Client: The target is slow myosin heavy chain 2 from Clupeocephala: MSDAVMAEFGSAASFLRKSEKERLEAQTRPFDMKKECFVPDPEVEYVKASITSRDGDKVTVDTEFGKTLTFKEADVHPQNPPKFDKIEDMAMFTFLHEPAVLFNLKERYAAWMIYTYSGLFCVTVNPYKWLPVYDASVVKAYRGKKRTEAPPHIFSISDNAYQYMLQREPVCPDHVSHFSLTSL

The starting minibinder is: RRFRVSSEDFESVLELFKKRSPKPDPLFLLLKRAKSRGRVYALRAGGMRIVSFQLEPGFDVVVVGVIDQ

The two are predicted to dock like this:
């Protein structure tokens, strides 16, 4: 999977797909599938944690914020290995659950990759600003491609869906969103 | 403000999530939680089904599906 495939997207490339360097670096990150998990949190829904012990159906973890807590096993969810970081289609996760979806969207959005597939759906996180992925030249590059031949983009769902979202008057005057929450 | 989506539109969007799998879809579970908080908007337009919801402050999500592709 080379950066040459992304050349046709110009300056938008980094807003559509993580770099090859980032992909390779994730492969060397320490990861123990038996220990790395998500646990519930009352403020942020889920936090990353590592399992330290088990006693029956109770699991003790150390959270990424330094707390030691105990949960029922049913409330503890495994993390996906680093090769799934910022995955483009969440239907392809090994462990498909709420925390995996939430964290994937957050991590992609932190990198300004606002589009993510989830099976038949395209999920957009509204950036409330213009991004290069809205450029007509980028949209044209998607024409005629199968959705597996390019990074996630709302135009891959259908040209009609894209045109309809543009006509719904984005919340930002500089066309930063395909939808406005207010206009819905 | 310009549009208020009906409960019929919301139910139509839920049907797309249900067609995906007999088990609960994580997006559907997140959507249900957002609905209990009163921050969900839904729309039908032709073959499109669109739902907007807020997962947390500053994290606004739009999910788009097409029925007849």
């Amino acid at each position: 999977m080379s950066d040459a495939v992304m050349a046709e997207f110009g300056s938008a490339a980094s807003f559509l797909r993580k770099s090859e360097k980032e992909r390779l670096e994730a492969q060397t990150r320490p990861f123990d599938m038996k220990k790395e998990c998500f646990v519930p949190d009352p403020e942020v829904e889920y936090v990353k944690a590592s399992i330290t012990s088990r006693d029956g159906d109770k699991v003790t973890v150390d959270t990424e914020f330094g707390k030691t807590l105990t949960f029922k096993e049913a409330d503890v969810h495994p993390q996906n290995p680093p090769k799934f970081d910022k995955i483009e289609d969440m239907a392809m996760f090994t462990f498909l659950h709420e925390p995996a979806v939430l964290f994937n969207l957050k991590e992609r959005y932190a990198a300004w990759m606002i589009y993510t597939y989830s099976g038949l759906f395209c999920v957009t996180v509204n950036p409330y600003k213009w991004l290069p992925v809205y450029d007509a030249s980028v949209v044209k590059a998607y024409r005629g491609k199968k959705r597996t031949e390019a990074p996630p983009h709302i135009f891959s769902i259908s040209d009609n869906a894209y045109q309809y979202m543009l006509q719904r008057e984005p919340v930002c005057p500089d066309h930063v969103s395909h939808f406005s929450l207010t206009s819905l | 403000r310009r549009f208020r989506v009906s409960s019929e539109d919301f139910e139509s969007v839920l049907e797309l999530f249900k067609k995906r799998s007999p088990k609960p879809d994580p997006l559907f579970l997140l959507l249900k939680r957002a609905k209990s908080r009163g921050r969900v908007y839904a729309l039908r337009a032709g073959g499109m089904r669109i739902v907007s919801f807020q997962l947390e402050p500053g994290f606004d999500v739009v999910v788009v599906g097409v029925i007849d592709q």

Consultant: Every structure here is predicted, and every outcome is inferred from those structures, not measured.

Client: The first step gives the binder histidine in place of Arg1 and methionine in place of Pro26.

Consultant: Arg1 has no stable contact; Pro26, in helix 2, nestles against target Leu96, His97, Glu98 and Val101. The modelled interface deteriorates sharply. The binder shifts and Met26 reaches only Leu96 and His97, suggesting that compact proline fits better.

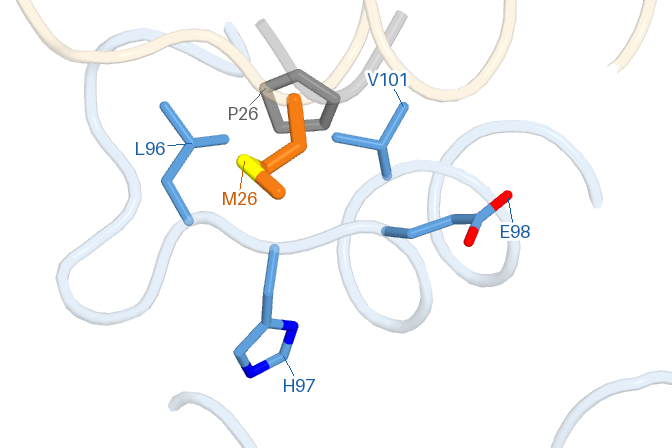
Methionine (orange) in place of Pro26 (gray), with target Leu96, His97, Glu98 and Val101 (blue). The close-ups each come from a single predicted structure, whose polar contacts are dashed; a bond that most other predictions lack is treated as absent in the text.

Client: Back on the starting design, what about leucine in place of Phe59, glutamate in place of Asp60 and proline in place of Val66?

Consultant: In strand 3, Phe59 touches target Leu102, Leu105, Lys106, Tyr109 and Val125; Asp60 hydrogen-bonds to target Asn126 and Tyr128; Val66 meets target Ile157. The predicted effect is negative. Most contacts survive, but the smaller Leu59 misses Leu102, which may contribute.

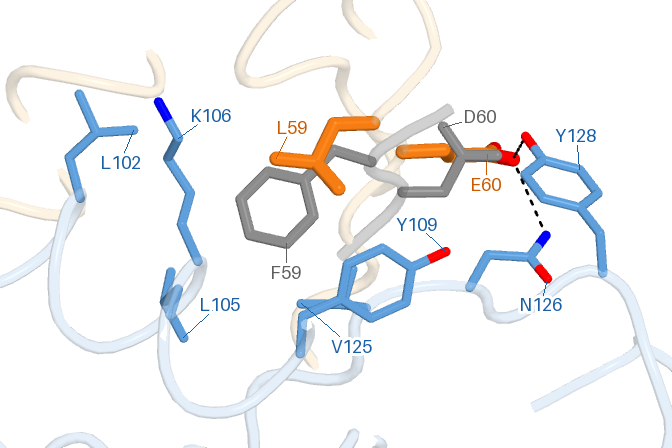
Leucine and glutamate in place of Phe59 and Asp60, with target Leu102, Asn126 and Tyr128.

Client: And isoleucine in place of Leu16, phenylalanine in place of Leu27 and histidine in place of Phe53?

Consultant: These helical leucines touch target Phe121 and Val123 respectively; Phe53 has no regular partner. This ranks far worse. No reliable complex emerges, leaving the cause unclear.

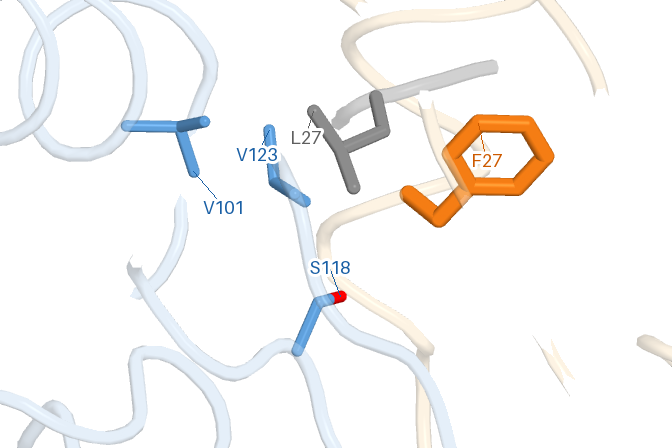
Phenylalanine in place of Leu27, with target Val101, Ser118 and Val123.

Client: What about histidine in place of Leu29, with asparagine in place of both Leu30 and Arg33?

Consultant: All three contact target Glu98 from helix 2. Leu30 also touches target Val101, and Arg33 pairs with target Glu45. The step is predicted to be severely damaging. The binder's placement becomes uncertain, perhaps because hydrophobic packing and salt bridges go together.

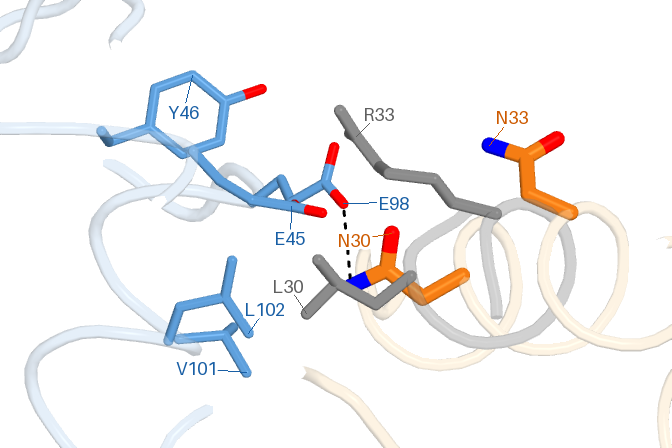
Asparagines in place of Leu30 and Arg33, with target Glu45, Glu98 and Val101.

Client: Tyrosine in place of Arg2, lysine in place of Leu27 and arginine in place of Phe59?

Consultant: Arg2 makes no lasting contact, Leu27 meets target Val123, and Phe59 covers the patch around target Leu105. The predicted effect is strongly negative. No dependable arrangement appears; burying charges against these hydrophobic surfaces is probably costly.

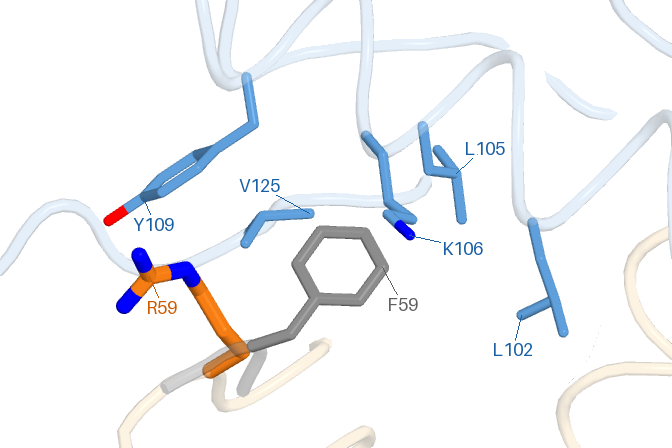
Arginine in place of Phe59, with target Leu105, Lys106 and Tyr109.

Client: Serine in place of Leu29, arginine in place of Glu56 and methionine in place of Phe59?

Consultant: Leu29 touches target Glu98, Glu56 in strand 2 pairs with target Lys106, and Phe59 occupies that same patch. The modelled interface improves, making this the working design. Ser29 hydrogen-bonds to Glu98, Met59 keeps most of the patch, and a shift brings binder Asp25 to target Ser118 and binder Phe28 to target Phe121. These gains may outweigh repulsion between Arg56 and Lys106.

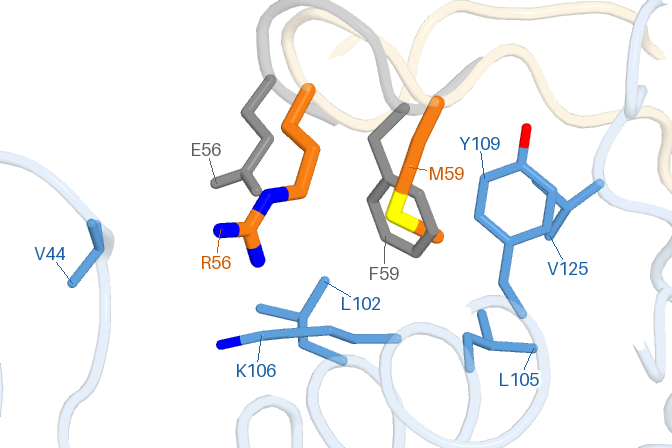
Methionine and arginine in place of Phe59 and Glu56, with target Leu105 and Lys106.

Client: How about glutamate in place of Asp25, proline in place of Leu30 and asparagine in place of Asp60?

Consultant: Loop residue Asp25 bonds to target Ser118, Leu30 touches target Glu98, Val101 and Leu102, and Asp60 holds target Asn126 and Tyr128. The result ranks much worse. It has no convincing placement, possibly because proline disrupts helix 2.

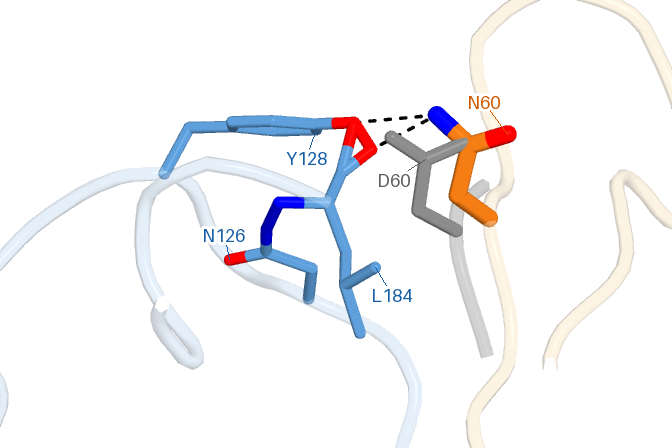
Asparagine in place of Asp60, with target Asn126 and Tyr128.

Client: Alanine in place of Arg33, serine in place of Arg37 and phenylalanine in place of Ser52?

Consultant: The arginines form salt bridges with target Glu98 and Glu45 respectively; Ser52, in strand 2, lacks a stable partner. The modelled interface deteriorates greatly. Phe52 reaches target Phe179, but both bridges vanish, probably the greater loss.

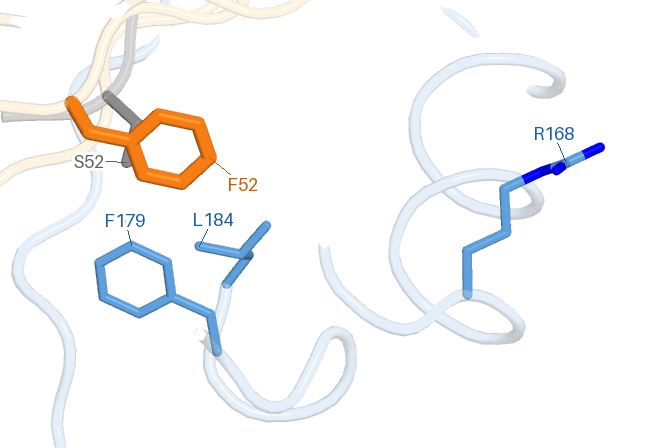
Phenylalanine in place of Ser52, with target Arg168, Phe179 and Leu184.

Client: Glutamate in place of both Ala42 and Ile67, with valine in place of Leu55?

Consultant: Ala42 in strand 1 grazes target Tyr164, Leu55 in strand 2 touches target Leu102, and Ile67 has no consistent contact. This is predicted to be advantageous and is carried forward. Val55 keeps Leu102, while Glu42 hydrogen-bonds to Tyr164 and pairs with target Arg168. That charge match may help, though no change is isolated.

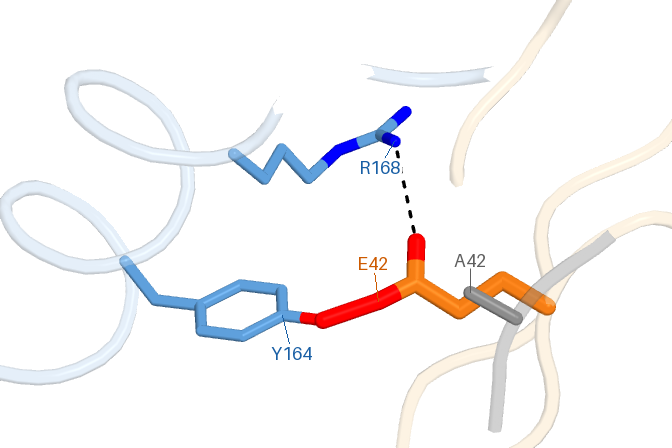
Glutamate in place of Ala42, with target Tyr164 and Arg168.

Client: Proline in place of Ile50, threonine in place of Val64 and isoleucine in place of Val66?

Consultant: These strand residues rest against target Tyr164, Ile154 and Ile157 respectively. The design ranks far worse. Thr64 keeps a backbone bond to target Cys122 and Ile66 adds one to target Leu120, but Pro50 trades Tyr164 for target His178. Proline may distort strand 2, and polar threonine may suit its hydrophobic neighbours poorly.

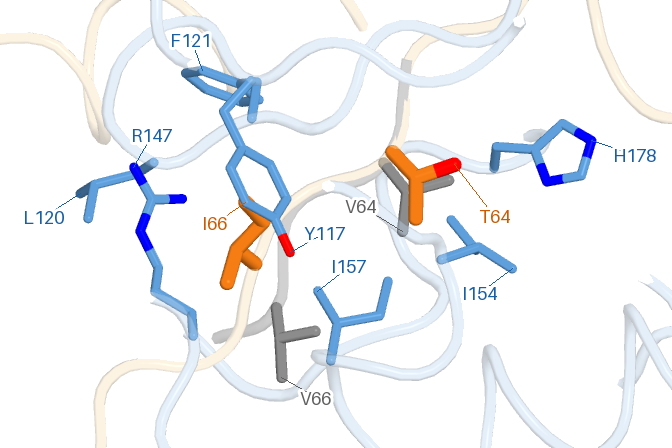
Threonine and isoleucine in place of Val64 and Val66, with target Leu120, Ile154 and Ile157.

Client: Tyrosine in place of Phe28 and methionine in place of Asp60?

Consultant: Phe28, in helix 2, lies against target Phe121; Asp60 bonds to target Asn126 and Tyr128. The predicted effect is heavily negative. No trustworthy complex forms. Methionine's poor hydrogen bonding could matter, as could tyrosine's added hydroxyl.

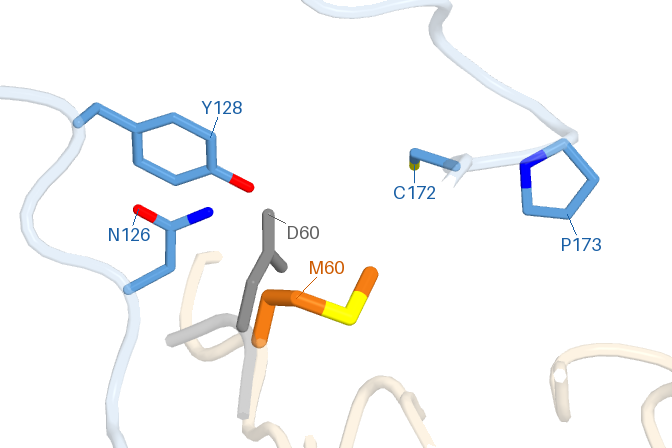
Methionine in place of Asp60, with target Asn126 and Tyr128.

Client: Valine in place of Arg1, leucine in place of Phe17 and arginine in place of Lys23?

Consultant: Arg1 brushes target Glu169, Phe17 in helix 1 meets target Phe121, and loop residue Lys23 bonds to target Ala91's backbone. The modelled interface deteriorates markedly. Binder Ser21 loses Phe121, yet Leu17 keeps it and Arg23 adds a bond to target Phe93, so the contacts hardly explain the drop.

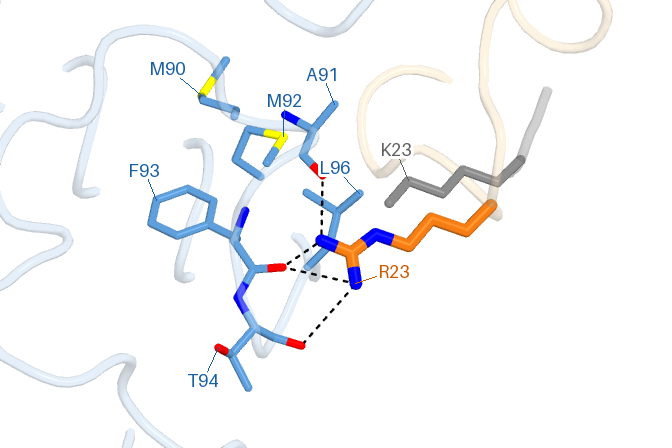
Arginine in place of Lys23, with target Ala91, Phe93 and Leu96.

Client: Phenylalanine in place of Gly58 and tyrosine in place of Asp60?

Consultant: Gly58, in a loop, has no settled contact; Asp60 still holds target Asn126 and Tyr128. This ranks worse. Both rings move onto the patch around target Val125, binder Met59 takes over the Asn126 backbone bond, and position 60 loses Tyr128. The strand seems to slip out of register.

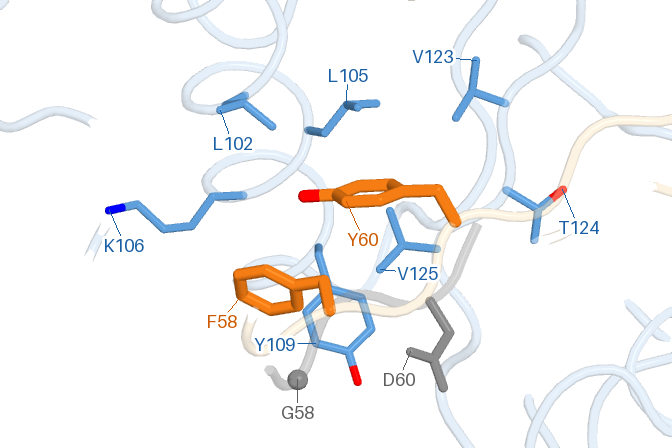
Tyrosine and phenylalanine in place of Asp60 and Gly58, with target Leu105, Tyr109 and Val125, the old binder overlaid on the new pose.

Client: Alanine in place of Ser21 and isoleucine in place of Leu30?

Consultant: Ser21 touches target Phe121 from a loop; Leu30 now meets only target Glu98 and Leu102. The predicted effect is positive, so both changes join the working design. Ala21 retains Phe121 and Ile30 adds target Val101, suggesting a snugger hydrophobic fit.

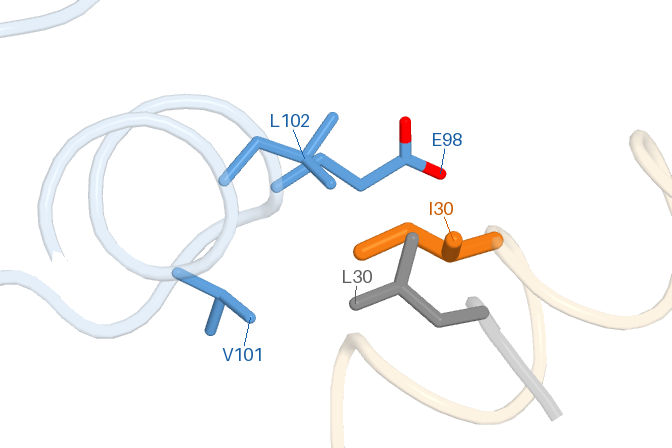
Isoleucine in place of Leu30, with target Glu98, Val101 and Leu102.

Client: Threonine in place of Val62 and alanine in place of Val66?

Consultant: In strand 3, Val62 pairs backbones with target Thr124, and Val66 touches target Ile157 and Ala161. The step is predicted to be damaging. Thr62 keeps its bond, but Ala66 merely skims target Leu120, so lost packing is a plausible cause.

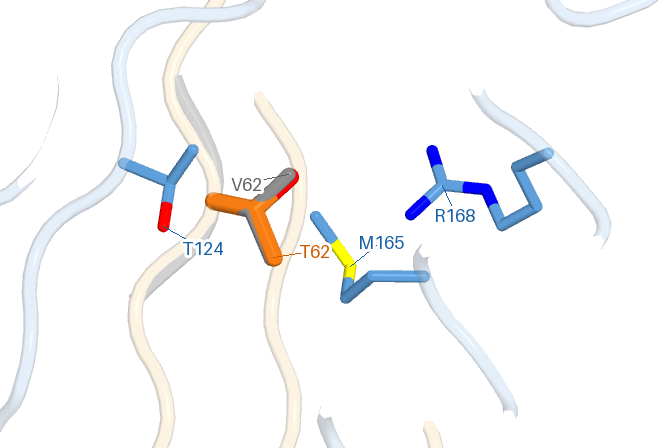
Threonine in place of Val62, with target Thr124, Met165 and Arg168, the old binder overlaid on the new pose.

Client: Which design is best overall?

Consultant: The working design, carrying Ala21, Ser29, Ile30, Glu42, Val55, Arg56, Met59 and Glu67, ranks far better than the start and has a confidently predicted interface: RRFRVSSEDFESVLELFKKRAPKPDPLFSILKRAKSRGRVYELRAGGMRIVSFQVRPGMDVVVVGVEDQ

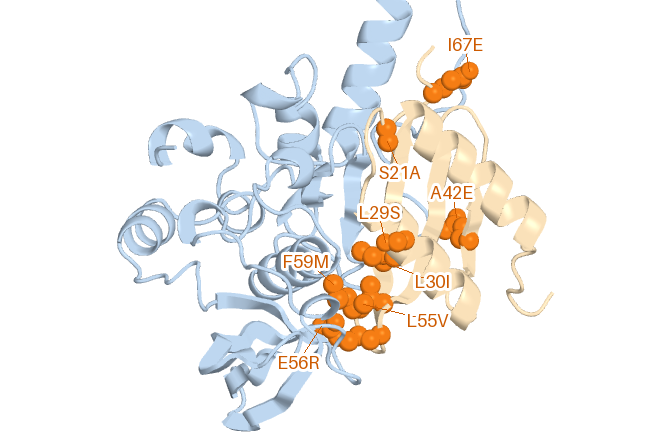
The final complex, with the target pale blue, the binder pale orange and changed side chains as orange spheres.

Client: What does this target want from a binder?

Consultant: The predictions favor a strand whose Asp60, Val62 and Val64 pair backbones with target Asn126, Thr124 and Cys122, with Asp60 also bonding to target Tyr128. They favor hydrophobic side chains at binder positions 59, 64 and 66, and at 17, 21 and 28 around target Phe121. In helix 2, Pro26, Leu27 and Ile30 supply packing, while Ser29, Arg33 and Arg37 complement the acidic patch of target Glu45 and Glu98. Binder Glu42's salt bridge does not persist, so its value is less certain.

Changes come in groups, so individual blame is tentative, but the predictions disfavor new prolines in helices or strands, charges on hydrophobic patches, removing the helix 2 arginines and replacing Asp60.